# Substitutions in a minibinder against C. elegans EPAC-1

The starting design was a helical minibinder of 105 residues, set against a largely helical surface of Rap guanine nucleotide exchange factor 1 (EPAC-1) from Caenorhabditis elegans. Nothing here was measured; all structures and outcomes were computed.

Target sequence: CGYSVMAGKAEKILEYVLETRIDALGDDISELDVFVEDFILTHDAFMPDNTVCNFLKSYYFRTPYRATRDSITDSCTEEVRCKRRVVQFVYVWCSLLRVNFFLNPVTNSFVEELFCHVIDDRKRLGGMEDILTRIGSIR

Starting binder: DPELWELFKLWRKARQYNGIGQPDRALDVLEEALSIDPDYAHVWIFMGHVYRKKGRLEKAAEHFEEAVELAPDDELYLKMLARVYEELGRKEEAEKLYRRARELE

Structure prediction before any mutation:
Amino acid sequence: CGYSVMAGKAEKILEYVLETRIDALGDDISELDVFVEDFILTHDAFMPDNTVCNFLKSYYFRTPYRATRDSITDSCTEEVRCKRRVVQFVYVWCSLLRVNFFLNPVTNSFVEELFCHVIDDRKRLGGMEDILTRIGSIR
Amino acid sequence: DPELWELFKLWRKARQYNGIGQPDRALDVLEEALSIDPDYAHVWIFMGHVYRKKGRLEKAAEHFEEAVELAPDDELYLKMLARVYEELGRKEEAEKLYRRARELE
């Protein structure tokens, strides 16, 4: 079949990591979260790197529900928050794996792709400057 | 660099063993990586992580200490060691390391 039961569980775990654990770190990613560390160091056994990257890309492009009301703060906050979560996760991922992250062509090329998406999104979204700085420091 | 690629392959294999709950096999592979390059701090870090998950906190500290010795200004490694010292009840030592890490930010 095209999917495994482990893939469904893995995506829920990664979503939890993004929405709960990564959010709790805020800008201080140097404070390690044991759950995030465990996920990053074990996920390859049940969620290959390309599957993680595909999920992160999907999550990065989530838009606020219906996005029908535009105060700059309210509508941009939710969309930018998803993007921030993804970039923060990738920063932690890279920080833990160091050279091993960049030797892997899947994760290395994903960072380049994500960087391009952040640059494009900065053209239309406010609040992207700290995200751009963070992804640029990975490169 | 063929040596670095070999270390990466061993590290990936250890990561897979660790992920499927075979930490002793992961440690065996990491020992092989250390025989190739004992100064590769990331292997020491991963071994420390494996020992910490096994509940072997003193062993985890020993391996994190080696990584900090190899990279004394790495704020992430300092924080990993500090966390293990906290888990061991060595709070004064942990606080010193957290302070050092903040000074490097």

The binder presented helices 1, 3 and 5. On helix 1, Leu4, Trp5, Phe8 and Trp11 covered the target's Leu97, Asn100, Leu103 and Asn104, while Arg12, Arg15 and Gln16 made polar contacts around target His43 and Asp44. On helix 3, His42 hydrogen-bonded to the backbone of target Leu96, and Phe46 and His49 rested on target Leu41. On helix 5, Leu76 lay against target Leu32, Ser95 and Leu96, and Arg83 paired with target Glu37.

## Round 1: Q16I+E105Q

The predicted effect of Q16I+E105Q was negative. Binder Gln16 had hydrogen-bonded to target Asp44, whereas isoleucine only grazed Asp44 and Ala45. At the binder's C-terminus, Glu105 had brushed target Ser30, and glutamine found no lasting partner. Binder Arg15 also lost its contacts with target Leu41 and Asp49. Removing a donor beside a carboxylate was a plausible cost, though the substitutions were not separated. The starting design remained the baseline.

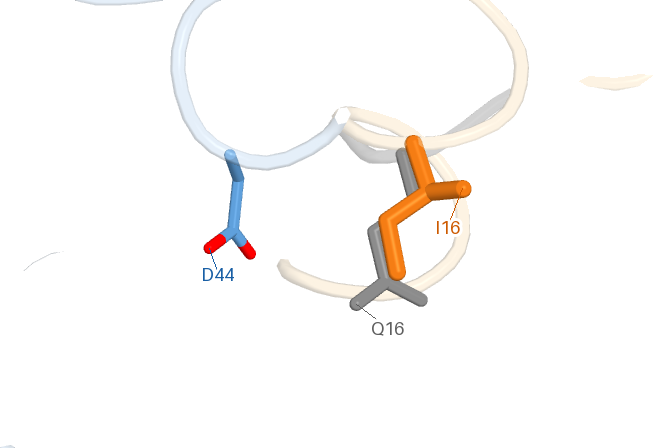
Q16I beside target Asp44, with the old side chain gray, the new one orange and the target blue. Only one of the repeated predictions is pictured each time, with dashes for its possible hydrogen bonds; the text goes by what most predictions agree on, which may be fewer bonds.

## Round 2: W5D+R15F

W5D+R15F gave a large predicted loss and was dropped. Binder Trp5 had rested on target Leu103, while Arg15 had hydrogen-bonded to the target's Ile40 backbone and His43 and paired with its Asp49. The variant could not be placed reliably, so its contacts were uninterpretable. A carboxylate beside a leucine, or a rigid ring in a polar site, could each have been responsible.

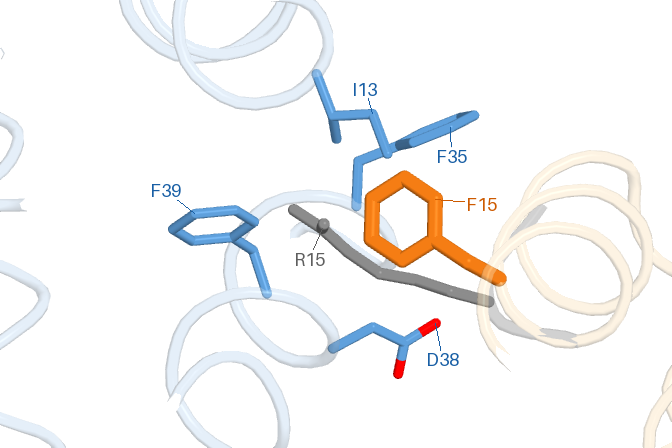
R15F, with the old binder laid onto the new pose and target Ile13, Phe35, Asp38 and Phe39 drawn.

## Round 3: I20K+E105K

The calculation slightly favored I20K+E105K. Binder position 20 only skimmed target Ala45, before and after. Lys105, however, formed a salt bridge with target Asp28, in an acidic stretch that should suit lysine better than glutamate. Meanwhile binder Arg12 lost its bridge to target Asp44, and Arg15 its packing against target Leu41. Added positive charge may have helped at either substituted position. The pair became the baseline.

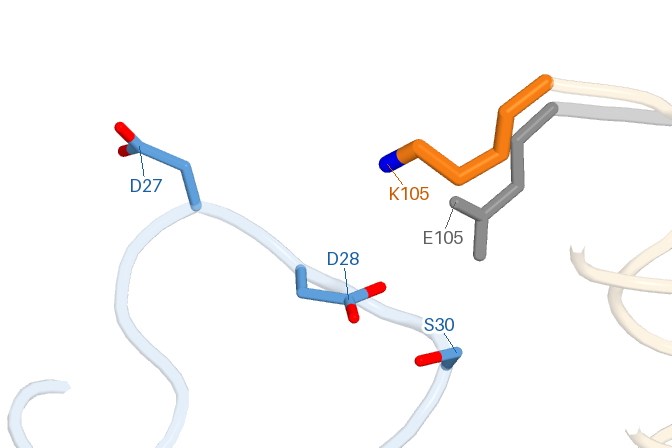
E105K near target Asp27, Asp28 and Ser30.

## Round 4: W11Y+Q16K

With W11Y+Q16K, the design was predicted to bind slightly more weakly. Binder Tyr11 kept tryptophan's contacts with target Leu97 and Asn100, and Lys16 replaced the hydrogen bond to target Asp44 with a salt bridge. Some contacts appeared nearby, but binder Leu4 left target Leu103, and the bridges from binder Arg15 and Lys105 to target Asp49 and Asp28 disappeared. These losses may have outweighed sensible local chemistry. Neither substitution was kept.

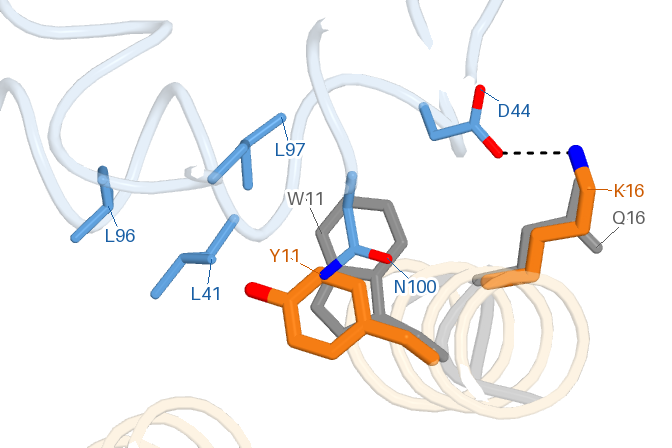
W11Y+Q16K with target Leu41, Asp44, Leu96, Leu97 and Asn100.

## Round 5: H49S+L76D

H49S+L76D was strongly disfavored by the calculation. Binder His49 had lain against target Leu41, and Leu76 against target Leu32, Ser95 and Leu96; afterwards no dependable binding mode emerged. Serine offered less packing surface, and aspartate would have had to shed water to sit among leucines. The latter looked costlier, but this round alone could not apportion the loss. The baseline stood.

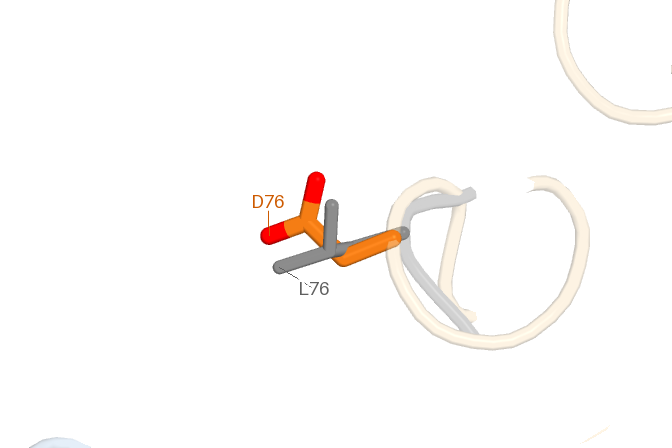
L76D, with the old binder laid onto the new pose and no target residue near enough to draw.

## Round 6: N18L+H49N

N18L+H49N was expected to enhance affinity. Binder Asn18 had hardly reached target Leu41 and Thr42, whereas leucine settled against Thr42. Binder Asn49 preserved histidine's contact with target Leu41. Binder Arg15 gained a hydrogen bond to that leucine's backbone but lost target Asp49, and binder Tyr40 lost its bond to target Asn100. Better nonpolar packing at position 18 was one possible explanation, although the smaller residue at 49 could also have contributed. Both were carried forward.

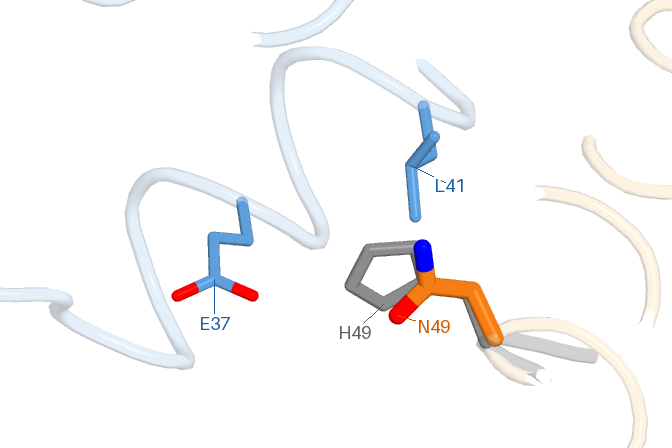
H49N beside target Glu37 and Leu41.

## Round 7: L76M

L76M produced a large predicted loss and was set aside. Binder Leu76 had fitted against target Leu32, Ser95 and Leu96, but with methionine the binder's placement became uncertain. Hydrophobicity alone was apparently insufficient: a longer, flexible chain may not have reproduced the fit of a compact, branched one.

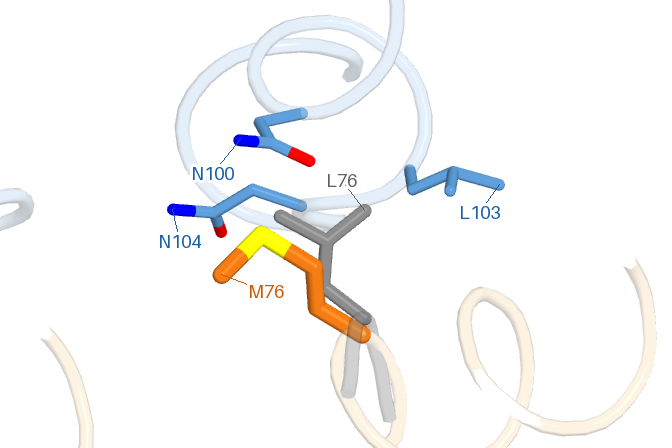
L76M, with the old binder laid onto the new pose and target Asn100, Leu103 and Asn104 drawn.

## Round 8: L76F

The L76F variant was predicted to bind far more weakly. Leucine's packing around target Leu32 and Leu96 again gave way to an unreliable arrangement. The ring was probably too bulky or too flat for the site, which, together with the methionine result, suggested selection by shape. The baseline kept Leu76.

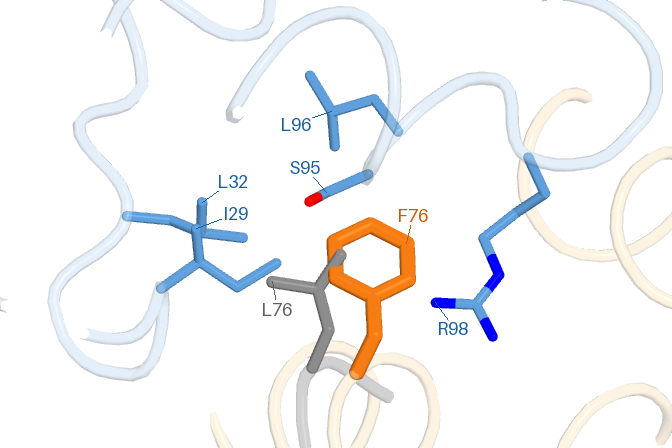
L76F with target Ile29, Leu32, Ser95, Leu96 and Arg98.

## Round 9: K53Y

For K53Y, the predicted effect was strongly negative. Binder Lys53 had packed against target Asp38 and formed a salt bridge with it; tyrosine instead met target Tyr3. Despite some new contacts elsewhere, binder Leu4, Phe8 and Leu76 lost their packing on target Val99, Asn100 and Leu32, respectively. The charge pair may have helped hold the whole interface in register. Lysine stayed.

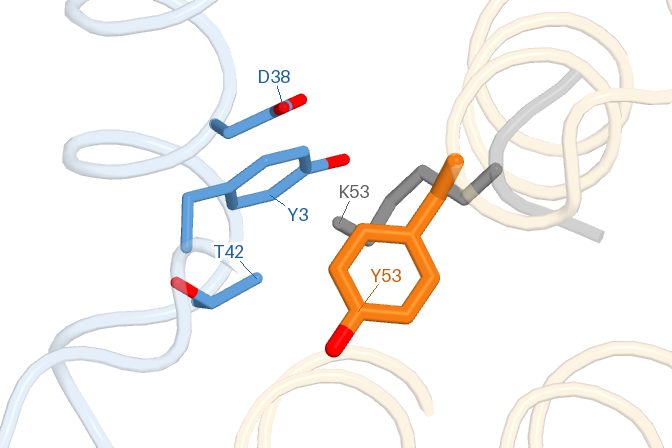
K53Y among target Tyr3, Asp38 and Thr42.

## Round 10: K79M

K79M was expected to reduce affinity sharply. Binder Lys79 had hydrogen-bonded to the backbone and side chain of target Ser30 while lying against Leu32. With methionine, no trustworthy complex was obtained. Since methionine offers a similar nonpolar stem without the charged tip, the amino group was probably what mattered. The baseline was unchanged.

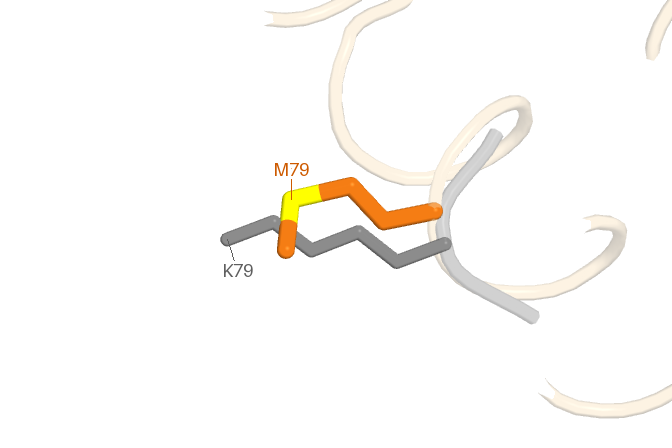
K79M, with the old binder laid onto the new pose and no target residue within drawing range.

## Round 11: I45Y

The calculation disfavored I45Y. Binder Ile45 had made no consistent contact, and tyrosine reached out to hydrogen-bond with target Glu37. Other contacts shifted: binder His42 moved from target Leu97 to Arg98, and binder Arg52 lost a salt bridge with target Asp38. The new bond perhaps failed to repay that rearrangement, and the substitution was not kept.

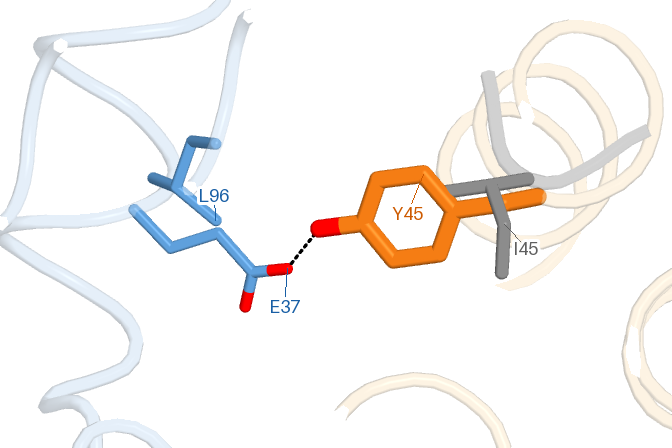
I45Y near target Glu37 and Leu96.

## Round 12: I45W

I45W brought a predicted gain and entered the baseline. Where isoleucine had lacked a partner, the indole packed against target Leu41 and Leu96. Binder Tyr40 regained its hydrogen bond to target Asn100, although Leu76 lost contact with target Leu32. The comparison with tyrosine suggested that a broad nonpolar face on these leucines was worth more than a hydroxyl directed at the nearby glutamate.

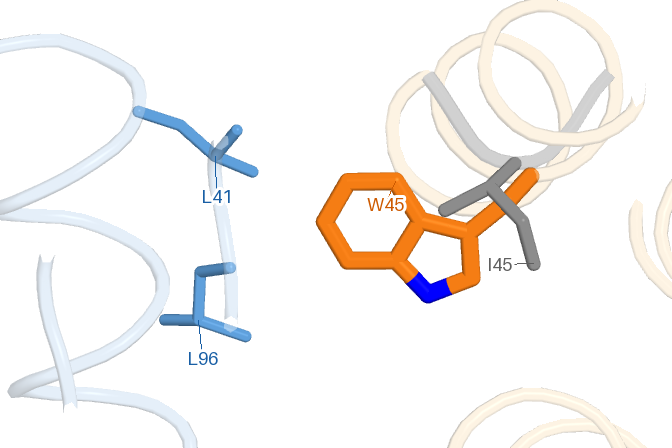
I45W with target Leu41 and Leu96.

## Round 13: H42Y+M80F

The design carrying H42Y+M80F was predicted to bind more tightly. Binder Tyr42 retained histidine's hydrogen bond to the target's Leu96 backbone and its contact with Arg98, and added packing against Leu96 and Leu97. Binder Phe80 lay against target Glu37, as methionine had. Elsewhere, binder Leu4, Arg15 and Leu76 gained packing, while Tyr40 lost its bond to target Asn100. The larger ring at 42 plausibly covered the leucines better, but its share was not isolated. Both substitutions joined the baseline.

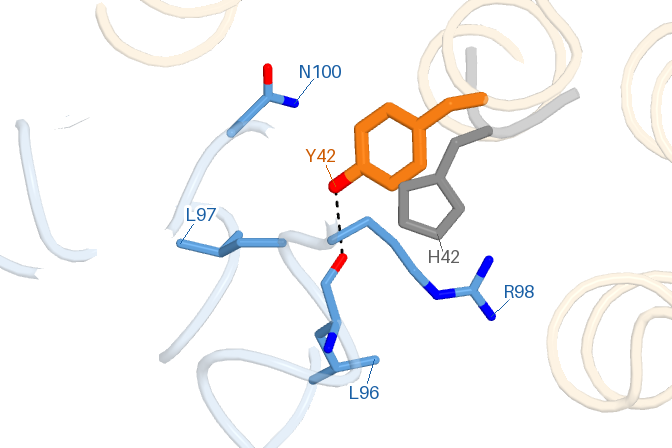
H42Y with target Leu96, Leu97, Arg98 and Asn100.

## Round 14: K105N

K105N left predicted affinity essentially unchanged. Binder Lys105 had bridged to target Asp28, and asparagine made no persistent contact, while binder Lys79, Phe80 and Arg83 all picked up packing on target Leu32. Either the terminal salt bridge was worth little or the new packing compensated for it. The baseline retained lysine.

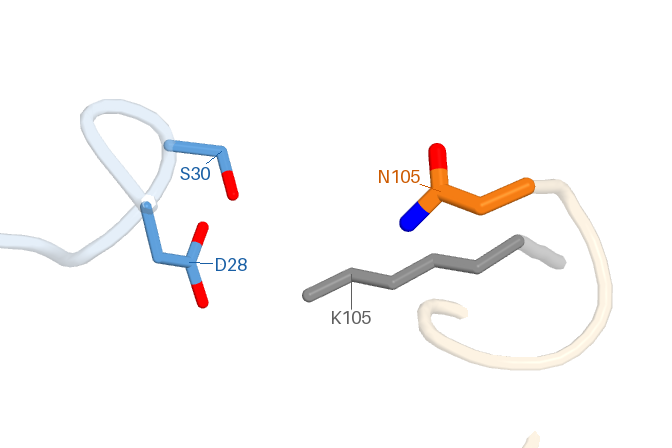
K105N near target Asp28 and Ser30.

## Round 15: L76D

On its own, L76D caused a large predicted loss and was discarded. Binder Leu76 had by now been resting on target Leu96 and Arg98, and aspartate left the binder without a credible position. Even with an arginine nearby, the site seemed to need nonpolar packing. This substitution could therefore have accounted for round 5, leaving the effect of H49S unknown.

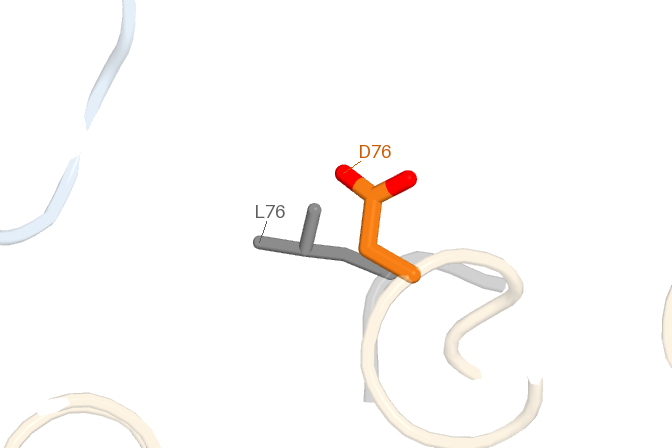
L76D, with the old binder superposed on the new pose and no target residue close enough to show.

## Round 16: W5V+R15L

The predicted effect of W5V+R15L was about neutral, and the baseline stayed. Binder Trp5 had been only marginally in touch with target Leu103, and valine had no regular partner. Binder Leu15 still packed against target Leu41 but gave up arginine's hydrogen bonds to target Ile40, Leu41 and His43. Binder Leu76 and Phe80 gained target Leu32, yet the contacts did not fully explain the tolerance. Neither Trp5 nor Arg15 appeared essential here, so round 2 probably reflected its particular replacements or its earlier background.

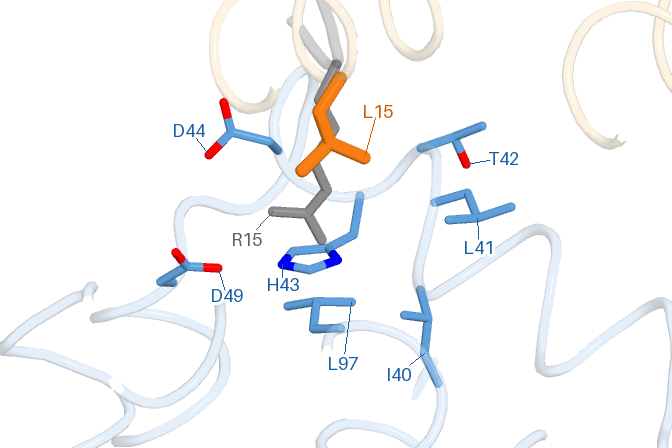
R15L with target Ile40, Leu41, Thr42, His43, Asp44, Asp49 and Leu97.

## The final design and what the target wants

The best design came from round 13. It carried N18L+I20K+H42Y+I45W+H49N+M80F+E105K, had a confidently modelled interface, and was strongly favored over the start by the calculation.

Final binder: DPELWELFKLWRKARQYLGKGQPDRALDVLEEALSIDPDYAYVWWFMGNVYRKKGRLEKAAEHFEEAVELAPDDELYLKFLARVYEELGRKEEAEKLYRRARELK

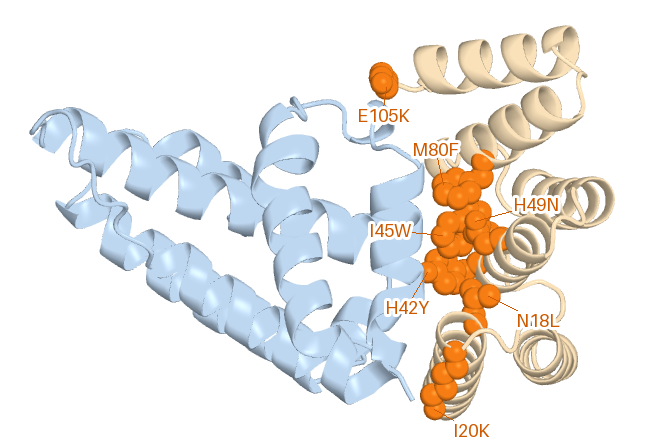
The final complex, with the target pale blue, the binder pale orange and side chains that differ from the start as orange spheres.

The predictions favored a well-fitted nonpolar center over target Leu41, Leu96 and Leu97. On the binder, that meant leucine at 76 and tryptophan at 45, supported by Trp11 and Phe46, with Leu4 and Phe8 extending the cover to target Leu103. Binder Tyr42 with Phe80, and Leu18 with Asn49, were favored as pairs.

Around that center, the predictions favored positive charges and hydrogen-bond donors, above all binder Lys53 facing target Asp38 and binder Lys79 facing target Ser30 and Glu37. Binder Arg52 and Arg83 engaged the same acidic patch, and Asp74 paired with target Arg98, though these were never varied. Glutamine at 16 appeared to suit target Asp44, on evidence from paired substitutions only, while binder positions 5, 15 and 105 allowed some latitude.

The changes to avoid, by these predictions, were methionine, phenylalanine or aspartate at 76, uncharged replacements like those tried at 53 and 79, tyrosine at 45, and aspartate at 5 combined with phenylalanine at 15.